# Antibody variants against a hemerythrin-like protein

The target is a hemerythrin-like domain-containing protein from Sphingomonadaceae.

Target sequence: MNVDALRRQHQDIRVIARSLGEAVSDNSQPRGVGALRWRLARALMEHLALEDGILYPTMQRLPEERHRATALRLQAEIGSTAQTFTTYMTQWTDDRIAREWPVFCTETRALLDALARRIEQEERILYPIADTAARGTPAARAG

Starting antibody Fv, numbered sequentially along each chain: VH: QITLKESGPTLVKPTQTLTLTCTFSGFSLRIKANVVSWIRQPPGKALEWLALIFGAGSTFNNPSLKSRLTVTKDTSKNQVVLTMTNMDPVDTATYYCARLDTRMGFDYWGQGTLVTVSS VL: DIQMTQSPSSLSTSVGDRVTITCRASQGIDSPLAWYQQKPGKAPKLLIYEASSLHSGVASRFSGSGSGTDFTFTISSLQPEDVATYFCQQLWALPFTFGQGTKLEIK

Backbone model:
């Protein structure tokens, strides 16, 4: 499993999140945010699909119980963030954003903060475990 | 094997509401990142993207159609439903549902259904 | 909205010839650009994704290149079964937009 691709996705998500954060920084100045919201939704869903479809199943096959347990715990915690994000996207239609811009800004900033914390947690705890397992795999000794 | 199929009326009068159902197999909207989308093609014209829905429930609509579009899903039935209000003769088109892979694009399409809007 | 402009709108050429179709975006897009083939009475078929990646099961005579605003689709040696209309489509921003199409015929 190549977690460098996942780290690059985190960098892309951070860039989009920063742009969206800037767009919602002024409660009194409504902005068009549809393109930024689409870009964030795409980047995050692609990232979660790789984690759920490839990373976490791979980590459940690791030899050490403590690593499998850590991955399972983080998967549950990150799943909560994904549910929060999808609820946020579903509830904030274009019409509602236009009517309730200040509330939208406040909720968007809270969402972006939560996302940043989960990205840090993955990079600090989850990805080092996956890196260590990858280094232990003898790819050059087919035979 | 991944398949999609559109069903619904083929003739609609102006001002009526169109309801189309996409029934698919070979993938599921239980996977949050899976996406089904609606696209239309007026006769002899370019494709126009209408809307999409994620397995997670989020929807995005083409803003040029304003609030005329509603997309819903029934995950257990493998169905996505498009509702389009206030139909007009300019809405005459072949309507497709397709799976969207967010990296690749529309990788699997239904056969399409021609919807004619005339009085 | 990002407009996608294809050139040419139609093309007639011989079996074995190299075919080149261009697509221009009205503003810069990174590389999320797809190419589709559509035969009469049928749904589009995905050929190329991310500007240059060949979709599974697609013949190697098809290729794509480009980034930013200018993209190219190529058939290295035209075959009779390649008669179709070809479309580009951007996935950079909503609404997704398609080129108006290039109708390819054999002389």
């Amino acid at each position: 499993m190549n977690v460098d691709a996942l780290r690059r996705q985190h960098q892309d998500i951070r860039v989009i999140a920063r742009s969206l954060g800037e767009a919602v920084s002024d409660n009194s100045q409504p902005r068009g945010v549809g393109a930024l919201r689409w870009r964030l939704a795409r980047a995050l869903m692609e990232h979660l699909a790789l984690e759920d479809g490839i990373l976490y199943p791979t980590m459940q096959r690791l030899p050490e119980e403590r690593h499998r347990a850590t991955a399972l715990r983080l998967q549950a915690e990150i799943g909560s963030t994904a549910q929060t994000f999808t609820t946020y996207m579903t509830q904030w239609t274009d019409d509602r954003i236009a009517r309730e811009w200040p509330v939208f800004c406040t909720e968007t900033r809270a969402l972006l903060d939560a996302l940043a914390r989960r990205i840090e947690q993955e990079e600090r705890i989850l990805y080092p475990i996956a890196d260590t397992a990858a280094r232990g795999t003898p790819a050059a000794r087919a035979g | 094997q991944i398949t999609l199929k559109e069903s619904g009326p083929t003739l609609v009068k102006p001002t009526q509401t169109l309801t189309l159902t996409c029934t698919f197999s070979g993938f599921s909207l239980r996977i949050k990142a899976n996406v089904v989308s609606w696209i239309r093609q007026p006769p002899g014209k370019a494709l126009e993207w209408l809307a999409l829905i994620f397995g997670a429930g989020s929807t995005f609509n083409n803003p040029s159609l304003k609030s005329r579009l509603t997309v819903t899903k029934d995950t257990s039935k493998n169905q996505v439903v498009l509702t389009m209000t206030n139909m007009d003769p300019v809405d005459t088109a072949t309507y497709y549902c397709a799976r969207l892979d967010t990296r690749m694009g529309f990788d699997y399409w239904g056969q399409g259904t021609l919807v004619t809007v005339s009085s | 909205d990002i407009q996608m402009t294809q050139s040419p709108s139609s093309l007639s050429t011989s079996v074995g010839d190299r075919v080149t179709i261009t697509c221009r975006a009205s503003q810069g897009i990174d590389s999320p650009l797809a190419w589709y083939q559509q035969k009469p009475g049928k749904a589009p078929k995905l050929l190329i994704y991310e500007a240059s990646s060949l979709h599974s099961g697609v013949a190697s005579r098809f290729s794509g290149s480009g980034s930013g605003t200018d993209f190219t689709f190529t058939i290295s040696s035209l075959q009779p079964e390649d008669v179709a209309t070809y479309f580009c489509q951007q996935l950079w921003a909503l609404p997704f937009t398609f080129g108006q199409g290039t109708k390819l015929e054999i002389k």

All structures and binding effects described here are computed, not measured.

## Design 1

The heavy-chain mutation T to L at position 102 accompanies light-chain P to D at position 32. The threonine rests against target R42 and hydrogen-bonds to target E46, while the proline only grazes R42.

Together they are predicted to improve binding greatly, and this design becomes the baseline. L102 packs against both target residues and forms a backbone hydrogen bond with R42, which also gains a salt bridge to D32. Elsewhere, light-chain A93 meets target A35, and heavy-chain F60 leaves target W38. Fuller engagement of R42 probably helps, but neither mutation can be credited alone.

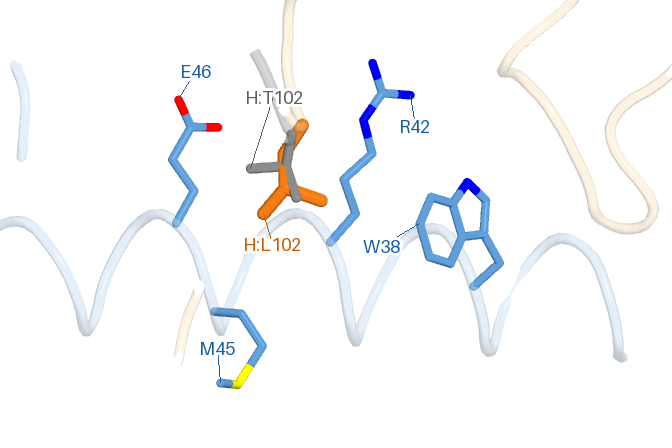
Heavy-chain T to L at position 102, with the old side chain gray, the new one orange, and target W38, R42, M45 and E46 blue. Throughout, dashed lines are the polar contacts of just the one model drawn; only those that persist from model to model count as bonds in the text.

## Design 2

Light-chain L to P at position 94 replaces a leucine lying against target W38.

The mutation is predicted to improve binding and joins the baseline. Proline keeps the contact, and heavy-chain F60 regains its own with W38. The rigid ring may hold the loop in a shape that suits this tryptophan.

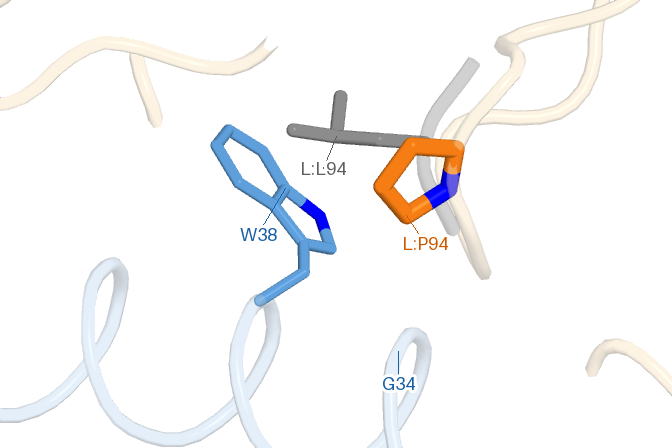
Light-chain L to P at position 94, beside target G34 and W38.

## Design 3

This design combines heavy-chain L to Y at position 100 with light-chain W to A at position 92. The old residues pack against target W38 and R39, respectively.

The pair is predicted to impair binding and is set aside. Y100 still contacts W38, and heavy-chain L102 reaches target M45, but A92 gives up R39 and merely brushes W38. Losing the broad aromatic face against the arginine is a plausible cause, although the tyrosine may contribute.

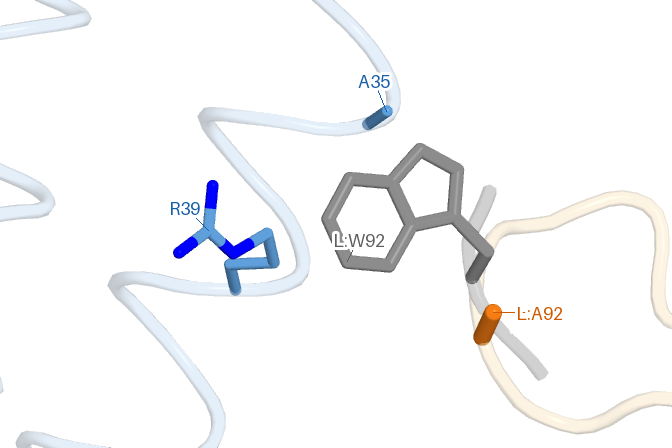
Light-chain W to A at position 92, with target A35 and R39.

## Design 4

Heavy-chain L to V at position 100 shortens a side chain touching target W38, while light-chain D to E at position 32 lengthens the salt-bridge partner of target R42.

Predicted binding is essentially unchanged, so the baseline stands. E32 preserves the bridge, V100 has no stable contact, and light-chain L91 loses its backbone hydrogen bonds to target W38 and R42. Heavy-chain S58 may compensate by packing against target M89 and forming a backbone hydrogen bond with target T90.

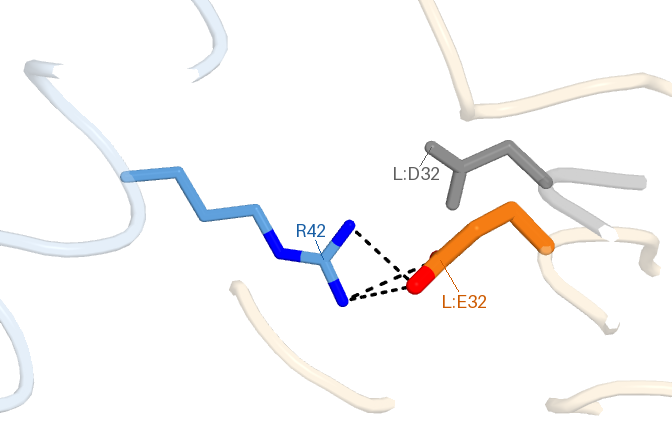
Light-chain D to E at position 32, near target R42.

## Design 5

Light-chain F to R at position 96 replaces an aromatic ring set against target W38.

This is predicted to impair binding severely and is not kept. The arginine hardly reaches W38, suggesting that a flexible, charged group substitutes poorly for nonpolar packing here.

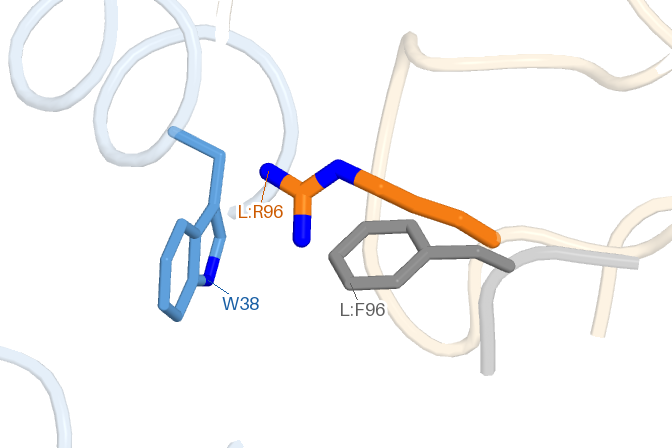
Light-chain F to R at position 96 beside target W38, with the old binder overlaid on the new pose.

## Design 6

Two heavy-chain mutations fall in CDR-H2: S to N at position 58 and F to R at position 60. The serine skims target T86, M89 and T90, whereas the phenylalanine packs against target W38, A41 and M89.

The combination is predicted to impair binding, and neither is retained. N58 only brushes T86 and T90, and R60 makes marginal contact with target W38 and D94. The lost hydrophobic packing of F60 is the likelier cause, though the effects are not separated.

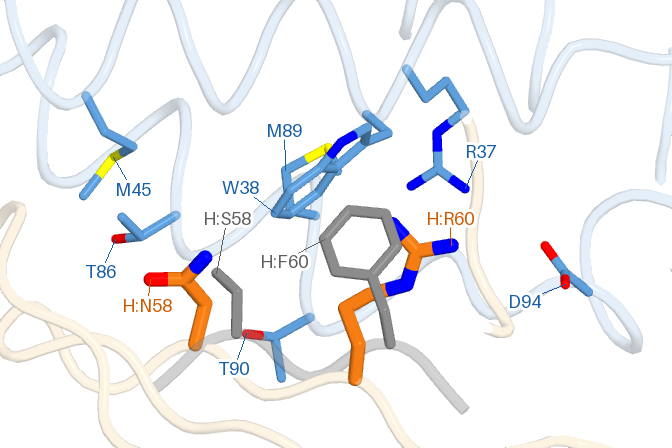
Heavy-chain F to R at position 60 and S to N at position 58, with target R37, W38, M45, T86, M89, T90 and D94.

## Design 7

Light-chain P to D at position 94 exchanges the proline resting on target W38.

Aspartate is predicted to impair binding, so proline stays. D94 only grazes target G34 and W38. Since leucine and proline both pack here, the site appears to prefer a nonpolar side chain.

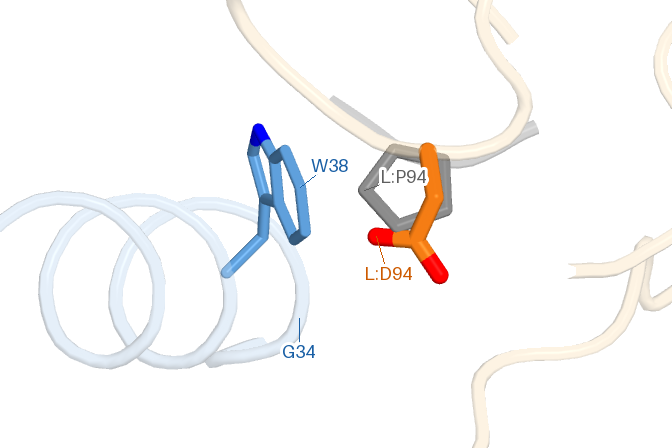
Light-chain P to D at position 94, with target G34 and W38.

## Design 8

The heavy-chain mutations are A to I at position 33 and S to R at position 58. The alanine contacts target M45, and the serine lightly touches target T86, M89 and T90.

They are predicted to impair binding sharply and are dropped. I33 contacts target M45 and A49, while R58 packs against M89 but sits close to target R37. Heavy-chain F60 loses target M89, and heavy-chain L100 loses target W38. Repulsion between the arginines, crowding by isoleucine, or both may be responsible.

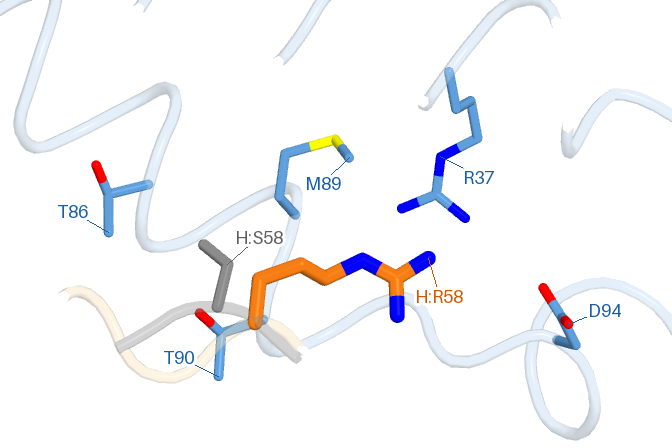
Heavy-chain S to R at position 58, among target R37, T86, M89, T90 and D94.

## Design 9

Heavy-chain L to Q at position 100 is paired with light-chain D to Y at position 32. The leucine packs against target W38, and the aspartate forms a salt bridge with target R42.

Little changes in predicted binding, and the baseline remains. Q100 scarcely meets W38, and Y32 packs against R42. Heavy-chain S58 gains contact with target M89, while light-chain L91 loses its backbone hydrogen bond to W38. Aromatic packing can apparently stand in for the salt bridge, at least in this combination.

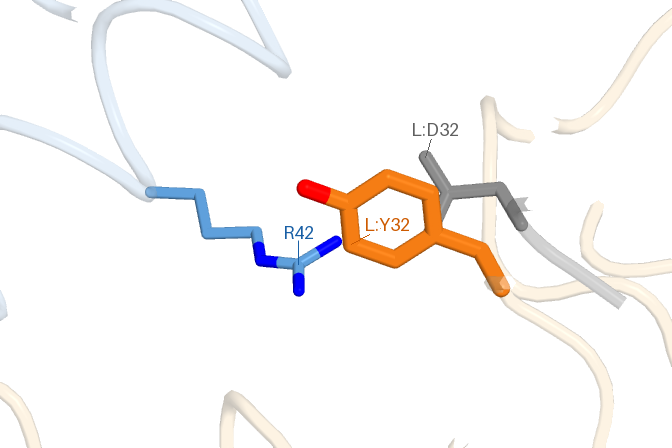
Light-chain D to Y at position 32, beside target R42.

## Design 10

Heavy-chain A to H at position 56 comes with light-chain F to R at position 96. The alanine lies against target T86 and the phenylalanine against target W38.

These mutations are predicted to impair binding and are not carried forward. H56 contacts target M45 and T86, heavy-chain S58 meets target M89, and R96 this time packs against W38. The penalty is smaller than with R96 alone, so histidine may partly offset an unfavorable charge.

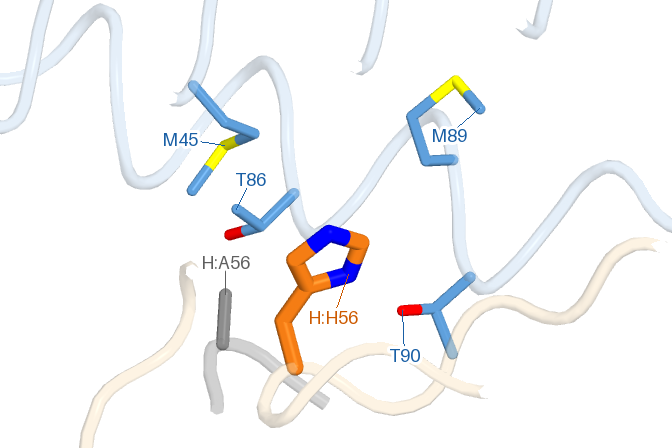
Heavy-chain A to H at position 56, with target M45, T86, M89 and T90.

## Design 11

Heavy-chain R to I at position 103 alters a residue grazing target R42, and light-chain W to R at position 92 alters one packed against target R39.

The baseline holds, as the pair is predicted to impair binding greatly. The antibody shifts, with I103 against target E46 and R92 against target A35. Heavy-chain contacts rearrange: F54 trades target W38 for T86, A56 leaves T86 for a backbone hydrogen bond with target Q83, and F60 loses target M89. A positive charge near R39 could drive the shift, but its effect is not isolated.

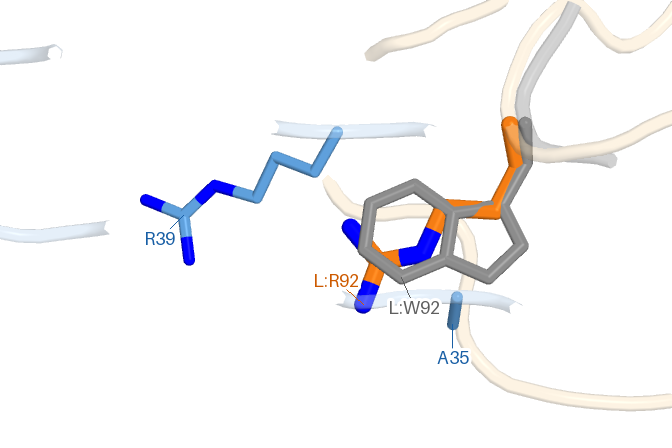
Light-chain W to R at position 92 near target A35 and R39, with the old binder superposed on the new pose.

## Design 12

Heavy-chain R to K at position 103 conserves the charge of a residue with only glancing contact to target R42.

Binding is predicted to stay about level, and arginine is retained. Lysine brushes target R42 and E46, while heavy-chain S58 picks up target M89. Both basic residues seem peripheral to the interface.

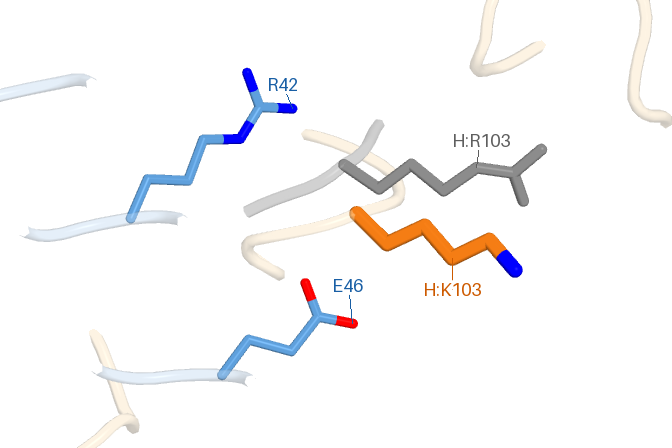
Heavy-chain R to K at position 103, with target R42 and E46.

## Design 13

Heavy-chain F to L at position 60 replaces the ring spanning target W38, A41 and M89.

Leucine is predicted to impair binding and is not adopted. It retains only the W38 contact. Hydrophobic character alone seems insufficient without the reach of the ring.

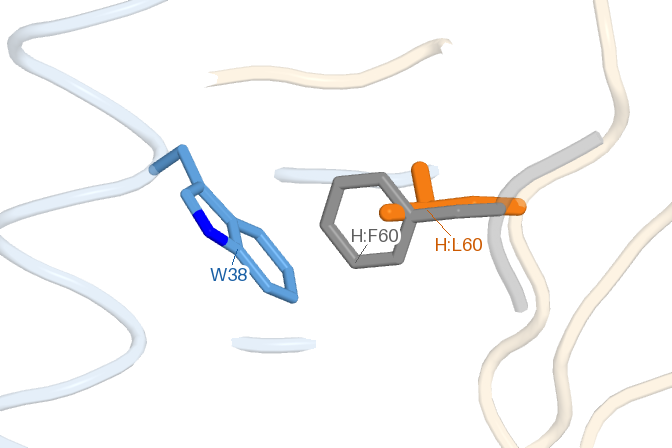
Heavy-chain F to L at position 60 beside target W38, with the old binder overlaid on the new pose.

## Design 14

Heavy-chain S to F at position 58 accompanies light-chain L to M at position 91. The serine skims target T86, M89 and T90, and the leucine makes backbone hydrogen bonds with target W38 and R42.

The two are predicted to improve binding substantially, and both enter the baseline. F58 packs against target A41, M45, F85, T86 and M89, while M91 keeps the hydrogen bonds and adds packing against W38. The ring plausibly fills a largely hydrophobic patch that serine leaves open, although this design alone cannot divide the credit.

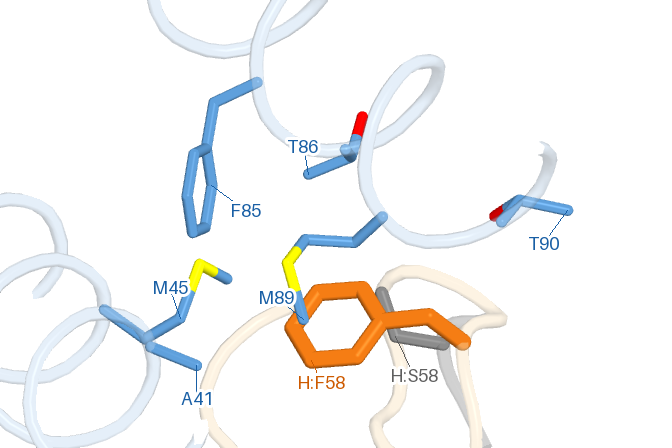
Heavy-chain S to F at position 58, among target A41, M45, F85, T86, M89 and T90.

## Design 15

The light-chain mutations are S to D at position 31 and M to L at position 91. The serine has no persistent target contact, while the methionine packs against target W38 and makes backbone hydrogen bonds with it and target R42.

No appreciable change in binding is predicted, leaving the baseline in place. D31 also lacks a stable partner, and L91 keeps the hydrogen bonds without the packing. Heavy-chain A56 loses target T86. Methionine thus appears dispensable, pointing to heavy-chain F58 as the main source of the preceding gain.

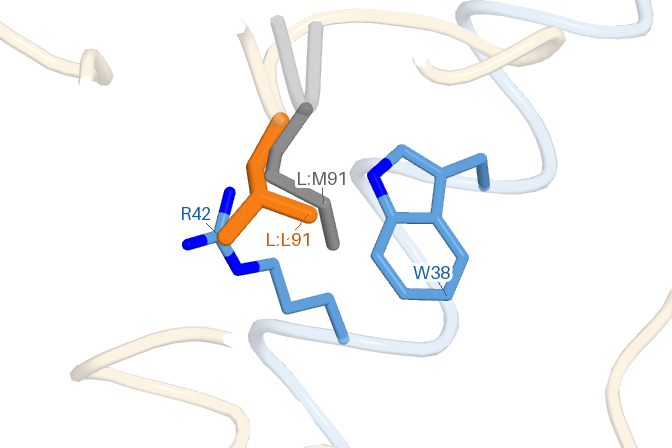
Light-chain M to L at position 91, with target W38 and R42.

## Design 16

Light-chain F to L at position 96 exchanges an aromatic neighbor of target W38 for an aliphatic one.

Predicted binding is much the same, and phenylalanine stays. Leucine maintains the W38 contact, and light-chain M91 adds packing against target R42. Unlike arginine, a smaller nonpolar residue seems adequate here.

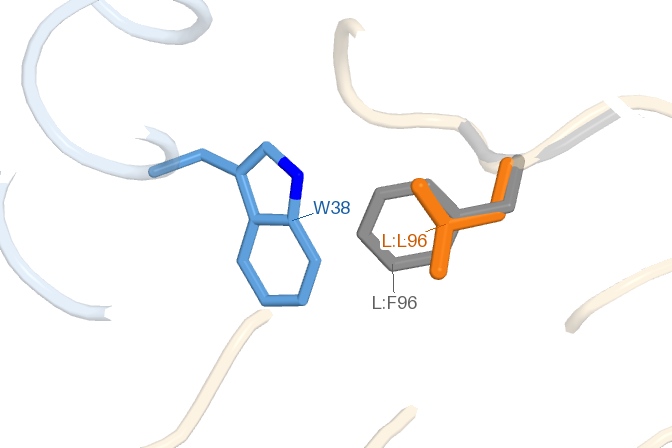
Light-chain F to L at position 96, beside target W38.

## What the predictions favor

Design 14 ranks best overall, with a confidently modelled interface and far better predicted binding than the start. It carries heavy-chain F58 and L102 and light-chain D32, M91 and P94.

Final sequence: VH: QITLKESGPTLVKPTQTLTLTCTFSGFSLRIKANVVSWIRQPPGKALEWLALIFGAGFTFNNPSLKSRLTVTKDTSKNQVVLTMTNMDPVDTATYYCARLDLRMGFDYWGQGTLVTVSS VL: DIQMTQSPSSLSTSVGDRVTITCRASQGIDSDLAWYQQKPGKAPKLLIYEASSLHSGVASRFSGSGSGTDFTFTISSLQPEDVATYFCQQMWAPPFTFGQGTKLEIK

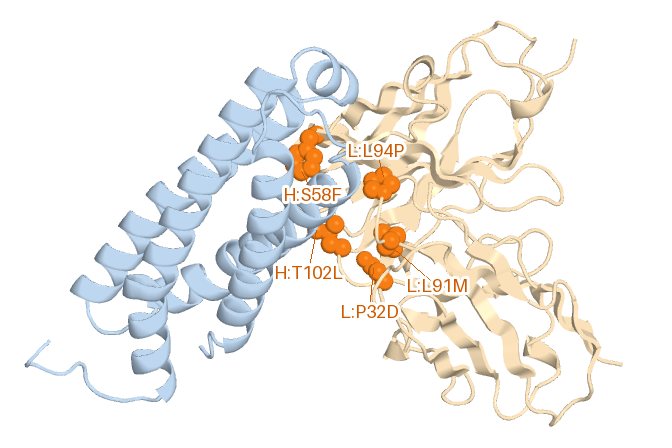
The final complex, with the target pale blue, the binder pale orange, and side chains that differ from the start as orange spheres.

The predictions favor nonpolar packing around W38 and the adjoining helical patch at A41, M45 and M89 of the target. Phenylalanine serves best among the residues tried at heavy-chain positions 58 and 60. Light-chain position 94 favors proline, 96 accepts phenylalanine or leucine, and 91 makes its backbone bonds with methionine or leucine.

Target R42 is well served by heavy-chain L102 together with light-chain D32, where glutamate or tyrosine also appears tolerable. Light-chain W92 seems worth keeping against target R39, although that evidence comes from paired mutations. Heavy-chain position 100 appears more permissive.

The predictions disfavor aspartate at light-chain position 94, arginine at light-chain position 96, and loss of the ring at heavy-chain position 60. More tentatively, they warn against placing arginine near target R37 or R39.